Mutations in a minibinder against a GNAT family acetyltransferase

The target was an acetyltransferase (GNAT) family protein from Actinomycetes.

Target sequence: MEEIVTQLEMTAAGQLNPAPVVDGVTLRVTGPGPEIERLHVRIGTPHAWPSASRSAEDWAKWLSEPRRYRLIEYRGEIAGAADFEEQPGNTVEITTFGLLPEFVGKGLGGYALTLVVADAWALPGTKRVWLHTSTLDHPNALPNYLRRGFRGFSRPA

Starting binder sequence: KESEDEDEDEDESTREGKFRRLMRKLQRQVAMLEQAMARLEEAIEGGGGEESEEEIEQEMAEVMADMAQLIFILKQLIKLLQ

The two are predicted to dock like this:
Amino acid sequence: MEEIVTQLEMTAAGQLNPAPVVDGVTLRVTGPGPEIERLHVRIGTPHAWPSASRSAEDWAKWLSEPRRYRLIEYRGEIAGAADFEEQPGNTVEITTFGLLPEFVGKGLGGYALTLVVADAWALPGTKRVWLHTSTLDHPNALPNYLRRGFRGFSRPA
Amino acid sequence: KESEDEDEDEDESTREGKFRRLMRKLQRQVAMLEQAMARLEEAIEGGGGEESEEEIEQEMAEVMADMAQLIFILKQLIKLLQ
């Protein structure tokens, strides 16, 4: 199957449609570091994420871009990761969102995404949250984003 | 929009352009760290009397994350200047 990338946005905080609460799912603030690289590899390898095969030099460049990092935790264990980047125009891009393979299929993704999007909106002045997702991502990724209130848009790359 | 005029389209193919972009990233990150430190100070002061230890822990984590980010930007600047 040819990879198709879908670009999605949310343009008002009220557009967030929260998933039901899942007890034990929380976010923990963290920063760039080796754990982020390892999580990208473990989460992204099944989905051919560029970060899963990124060179040390390219990792250094990627980690130098200012981003906010969150560990997704389930009952105290690391279950996934998210990061997002503040951009001009009061825009936040969710640059990474995913669960570790052992936590996929347990009903965590909807609420985890809700928490991540809420954190992105909580950054001062945010007017837009956006992301892109690939057909190589988990089959539930696109439906999850749409269910949370993201909608498609078209812009030149 | 207007944010495009501040740091958009620096010529990143040249060493000078890469340096200017990294310096702007550094300046923004220092400002973020300063704001995070101010929020931590407010949380420690307990200004409403009902401040939770959870708020202090959250703000401390934000300060630590901002410091880690600053270090990665500095590493890129050092590499560029070598």

All structures and outcomes here are computational predictions, untested by experiment.

1. R28->K on the binder raised predicted binding over the starting sequence. The arginine, on helix 1, had made no lasting contact. The lysine formed a salt bridge with target E65, lay against P66 and E86, and hydrogen bonded to the E86 backbone, so its compact charged tip probably suited this acidic patch better. Binder K25 also gained a hydrogen bond to target S64, although helix 2 lost some contact with target P32. This design became the parent sequence, the best so far and the basis for further mutations.

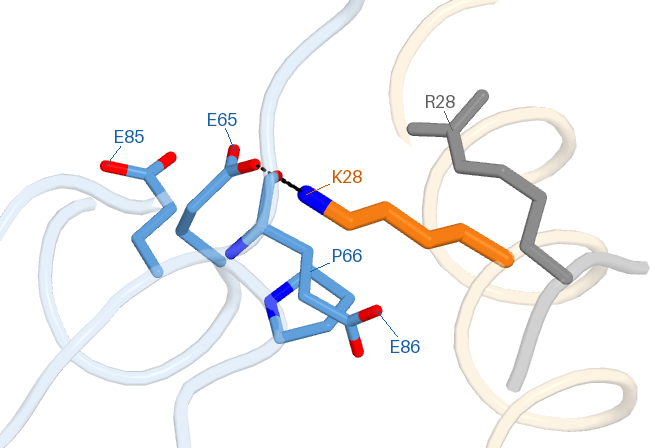
R28->K beside target E65, P66, E85 and E86, with the old side chain gray, the new one orange and target residues blue. In every panel, a dashed line is a polar contact in that particular model; only those that persist from model to model count as bonds in the text.

2. Relative to the parent sequence, K1->S, R39->V and Q69->L together greatly weakened the predicted association. The binder could no longer be placed reliably. Its K1 had made no stable contact and R39 had sat near the like-charged target R68, whereas Q69, on helix 2, had touched target P32 and P66 and hydrogen bonded to the backbone of L63 and R67. Leucine cannot make those bonds, but its effect was not isolated. None of the mutations was kept.

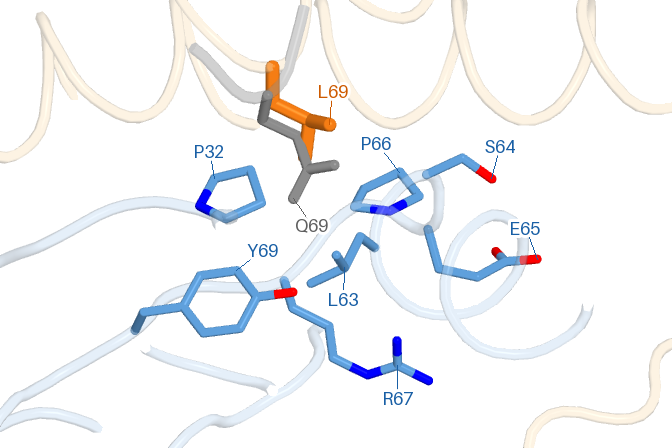
Q69->L among target P32, L63, P66 and R67.

3. Following F72->V, the complex showed improved binding in the prediction. On helix 2, the phenylalanine had rested on target A60, L63 and S64. Valine kept L63 and reached P32, and binder Q76 gained a hydrogen bond to the backbone of target A60. The smaller side chain may have let the helix settle better in this sequence, and it was carried forward.

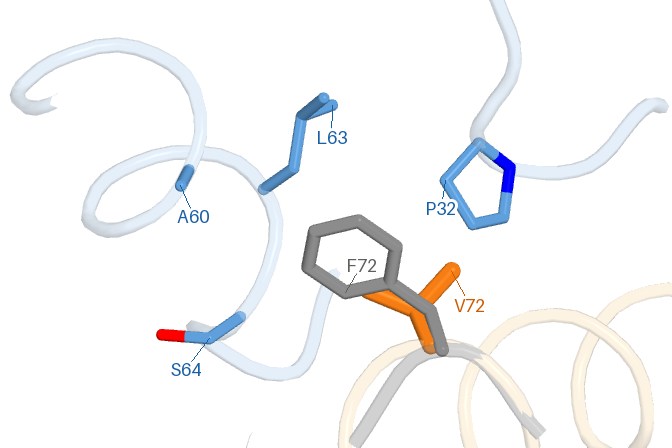
F72->V with target P32, A60, L63 and S64.

4. Q69->I gave a much worse predicted binder. Isoleucine touched target P32 and S64 but could not replace the glutamine's hydrogen bonds to the backbone. The binder shifted, its K28 let go of target E65 and E86, and its N-terminal K1 found the backbone of target I94, T95 and F97. Glutamine was retained.

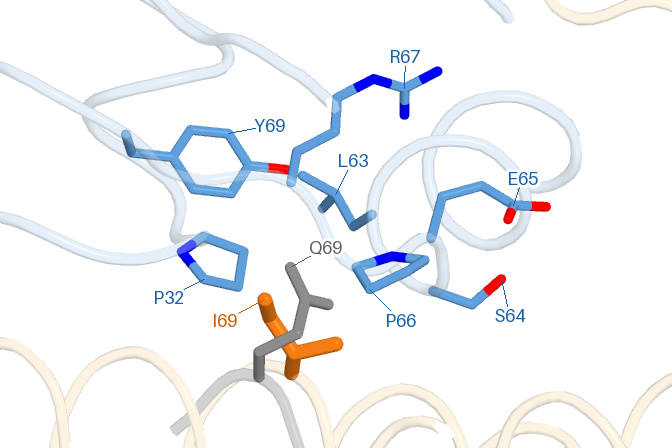
Q69->I with target P32, L63, S64, P66 and R67.

5. E62->D on the binder sent predicted binding far below that of the parent sequence. From helix 2, glutamate had formed salt bridges with target R68 and R70 while lying against V29 and R68. Aspartate kept only the R70 bridge. With the same charge and one methylene fewer, it probably lacked the reach, and it was discarded.

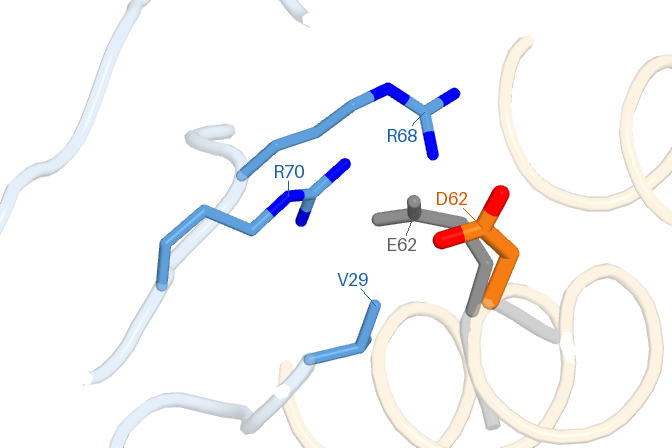
E62->D beside target V29, R68 and R70.

6. Relative to the parent sequence, A65->H severely weakened the modelled association. This helix 2 alanine had just grazed target V29, T30, G31 and P32, and with histidine no dependable binding position emerged. There was probably too little room for a ring, and alanine stayed.

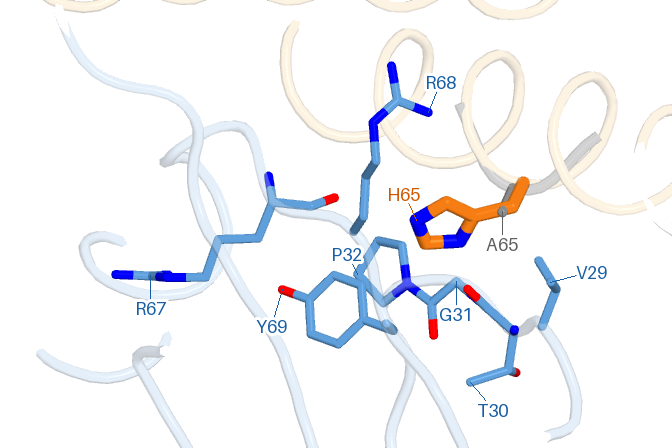
A65->H laid onto the earlier design's pose, near target V29 to P32 and R67 to Y69.

7. Following Q69->F, the complex showed badly impaired binding in the prediction. The binder's placement was too uncertain to read new contacts. A bulky ring with no hydrogen bonding groups would plausibly fit poorly where glutamine had met the backbone of target L63 and R67. The mutation was dropped.

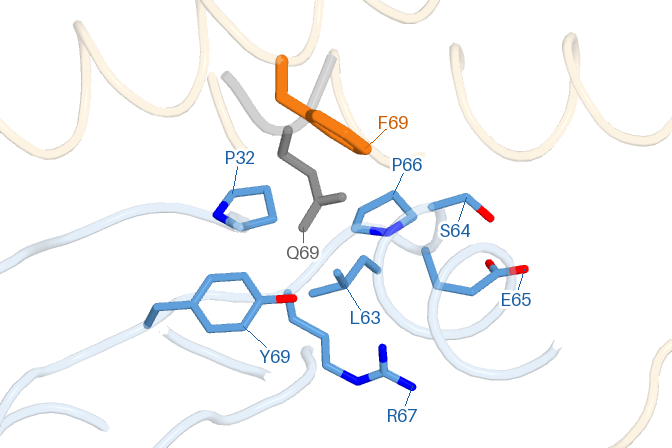
Q69->F among target P32, L63, P66 and R67.

8. D5->S, Q29->S and Q76->L together gave a better predicted binder. Binder position 5, in the N-terminal loop, stayed clear of the target, and position 29 on helix 1 touched target P66 before and after. On helix 2, L76 gave up the hydrogen bond to target A60 but still lay against it, a reasonable nonpolar pairing. Binder K25 lost its salt bridge to target E65. These contacts did not explain the gain or single out a mutation, and all three entered the parent sequence.

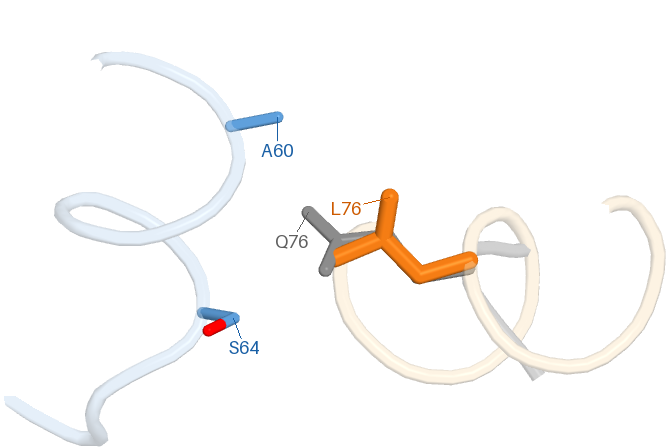
Q76->L beside target A60 and S64.

9. E4->G, D66->Y and L76->Q on the binder lowered predicted binding sharply. G4 only brushed the target, and Q76 recovered its hydrogen bond to target A60. On helix 2, Y66 replaced a salt bridge to target R68 with a hydrogen bond, the binder moved, and its E62 lost both salt bridges. Since earlier designs had tolerated Q76, suspicion fell on the tyrosine, though it was not tested alone. The design was set aside.

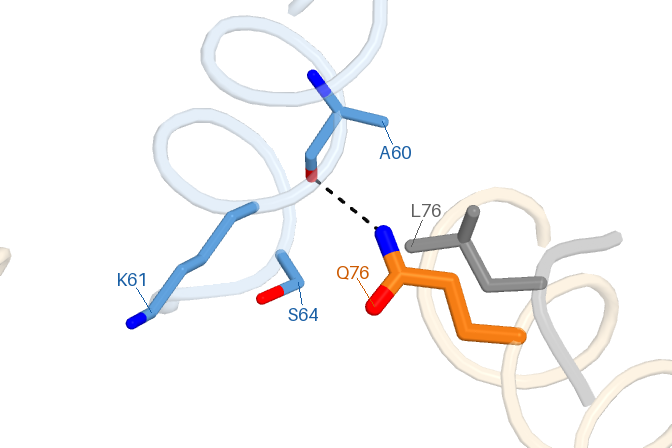
L76->Q with target A60, K61 and S64.

10. Relative to the parent sequence, L70->F did not appreciably alter the predicted association. Neither side chain at this helix 2 position held a contact with the target. Changes elsewhere, including a backbone hydrogen bond from binder M32 to target R68, brought no net benefit, so leucine stayed.

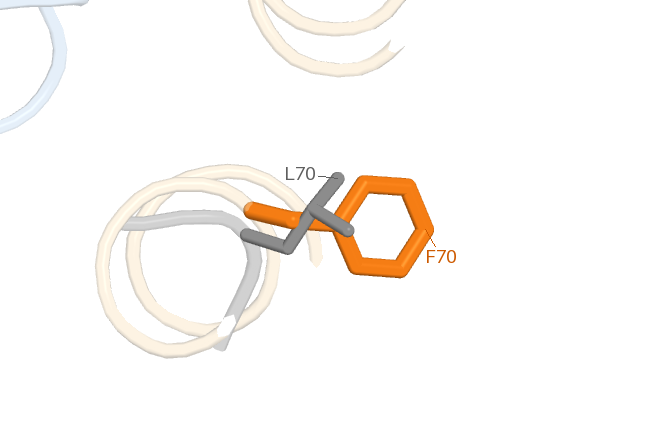
L70->F, with no target residue close enough to draw.

11. Following K18->R, the complex showed essentially unchanged predicted binding. The swap preserved the charge at a helix 1 position that engaged the target in neither form, and it was not adopted.

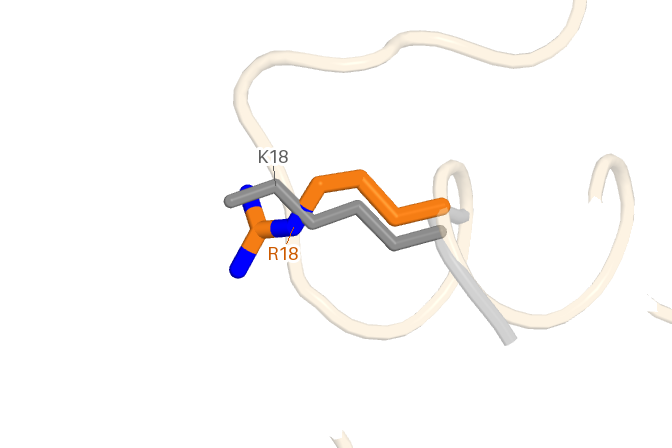
K18->R, with no target residue within drawing distance.

12. K28->R, S29->G and A65->V together made a far worse predicted binder. R28 kept most of the lysine's contacts, while G29 nearly lost touch with target P66. V65 pressed on target T30 and G31, and further along helix 2, Q69 lost its hydrogen bond to target L63 and V72 came off target P32 and L63. Valine may have propped the helix away, and glycine may have destabilized helix 1, but the effects could not be separated. None was kept.

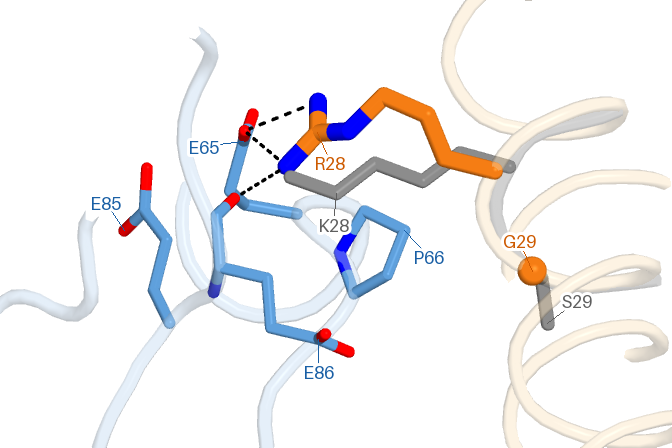
K28->R and S29->G beside target E65, P66, E85 and E86.

13. Q69->T on the binder left predicted binding about level with the parent sequence. Threonine kept only the contact with target P66, losing P32 and the backbone hydrogen bonds. The binder shifted, its V72 traded target P32 for S64, and its D66 lost the salt bridge to target R68. The contacts did not explain this tolerance, although a small polar residue may be easier to accommodate than the nonpolar ones tried earlier. Glutamine remained.

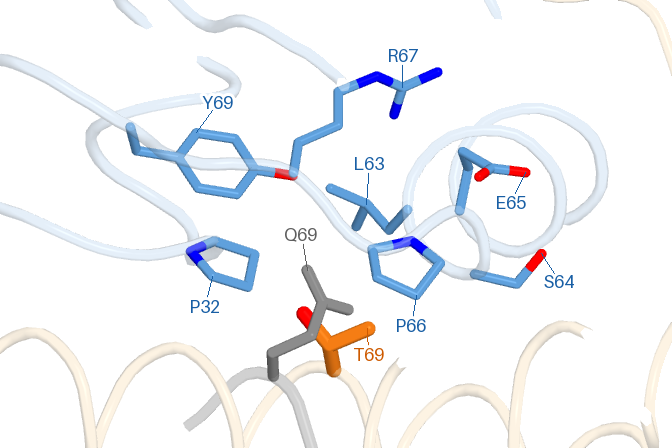
Q69->T with target P32, L63, P66 and R67.

14. Relative to the parent sequence, E4->Q, D66->G and Q69->E greatly weakened the computed association. Q4 only skimmed target R54, and G66 gave up the salt bridge to target R68. E69 still touched target P32 and P66 and bonded to the R67 backbone, but lost the bond to L63, perhaps because a carboxylate cannot donate one. The binder moved and its K28 lost the bridge to target E65. No single mutation could be blamed, and all were dropped.

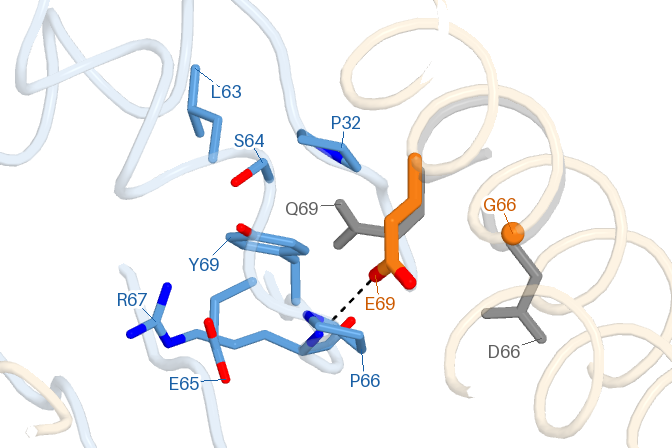
Q69->E and D66->G near target P32, L63, P66 and R67.

15. Following V72->F, predicted binding of the complex was about unchanged. The ring returned to target A60, L63 and S64 and gave up P32. Valine's advantage in design 3 therefore seemed to depend on the surrounding sequence, which had since changed at binder positions 5, 29 and 76. Valine stayed in the parent sequence.

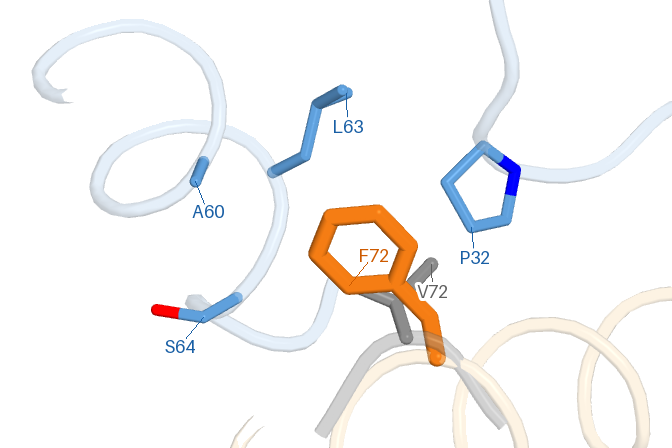
V72->F with target P32, A60, L63 and S64.

16. E12->S made no real change in predicted binding. It removed a salt bridge between the binder's N-terminal loop and target K61, suggesting that this pair, on a probably flexible segment, contributed little. Glutamate was retained.

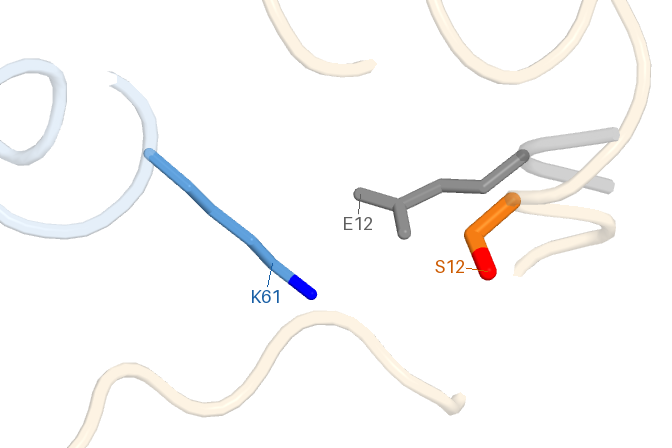
E12->S beside target K61.

17. Q69->K on the binder brought predicted binding down steeply from the parent sequence. Lysine still lay against target P32 and P66 but made neither backbone hydrogen bond. Binder K25 gained a salt bridge to target E65 but lost its packing there, and binder K28 lost its own bridge. A long, charged side chain was probably hard to accommodate here, and it was rejected.

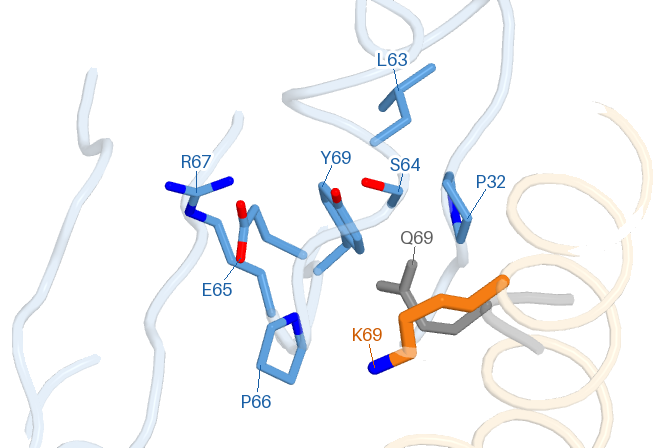
Q69->K among target P32, L63, E65, P66 and R67.

18. Relative to the parent sequence, V72->Y left the modelled association much the same. Tyrosine rested on target L63 and S64 where valine had touched P32 and L63. As with phenylalanine, the site appeared to have room for a ring without rewarding it, so valine was kept.

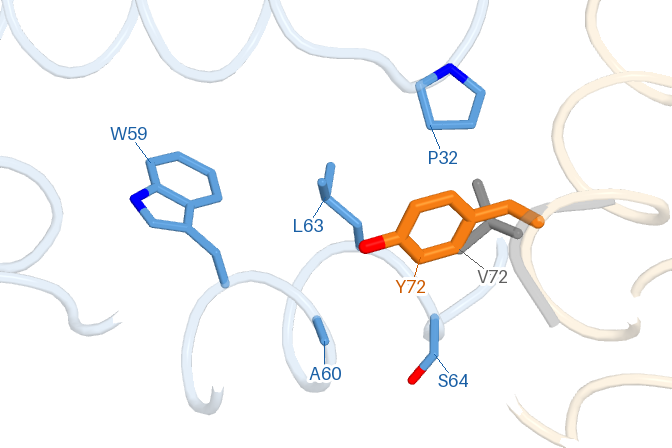
V72->Y with target P32, W59, A60, L63 and S64.

19. Following S29->H, the complex showed strongly impaired predicted binding. Histidine still touched target P66, but the binder shifted, its K25 came off target E65 and P66, and its K28 lost the salt bridge to E65. New contacts from the binder's N-terminus did not compensate. Because glutamine had been tolerated here, the rigid ring was a likelier cause than size alone. Serine stayed.

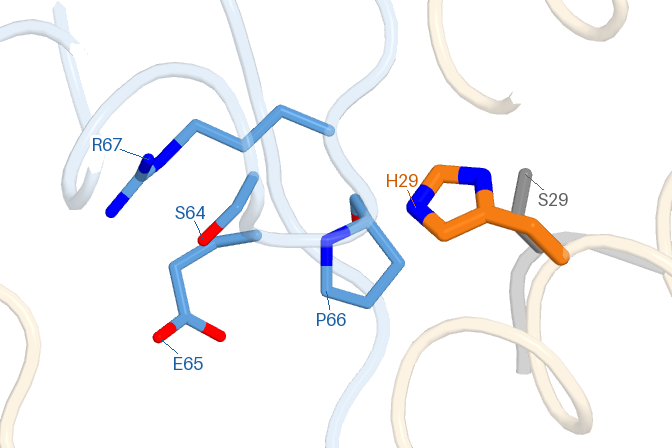
S29->H beside target S64, E65, P66 and R67.

The best overall was design 8, which carried D5->S, R28->K, Q29->S, F72->V and Q76->L. It was predicted to bind far better than the starting sequence, with a confidently modelled interface.

Final binder sequence: KESESEDEDEDESTREGKFRRLMRKLQKSVAMLEQAMARLEEAIEGGGGEESEEEIEQEMAEVMADMAQLIVILKLLIKLLQ

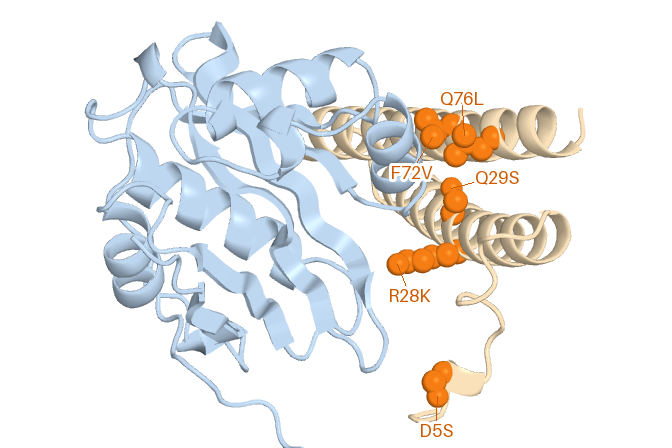
The whole final complex, with the target pale blue, the binder pale orange and side chains that differ from the start as orange spheres.

The predictions favored a binder whose two helices gathered around the target's E65 to R67 loop. On helix 1, they preferred lysine to arginine at position 28, facing target E65 and E86, with binder K25, S29 and M32 lying against target P66. On helix 2, they favored acidic residues opposite the target's arginines: a glutamate at 62, long enough to reach both R68 and R70, and an aspartate at 66, although that one was never changed alone. Binder position 69 was well served by glutamine, which touched target P32 and P66 and bonded to the neighboring backbone, and threonine was the only substitute tried that held level. Nonpolar side chains at binder 72, 73 and 76 covered target P32, A60, L63 and S64, with valine, phenylalanine and tyrosine about equivalent at 72 in the final sequence.

The predictions argued against shortening binder E62, placing histidine at 29 or 65, or putting isoleucine, phenylalanine or lysine at 69. Valine at 65, glycine at 29, loss of the acid at 66, and leucine or glutamate at 69 were also suspect, though tested only alongside other mutations. The substitutions tried at binder 12, 18 and 70 made little difference to predicted binding.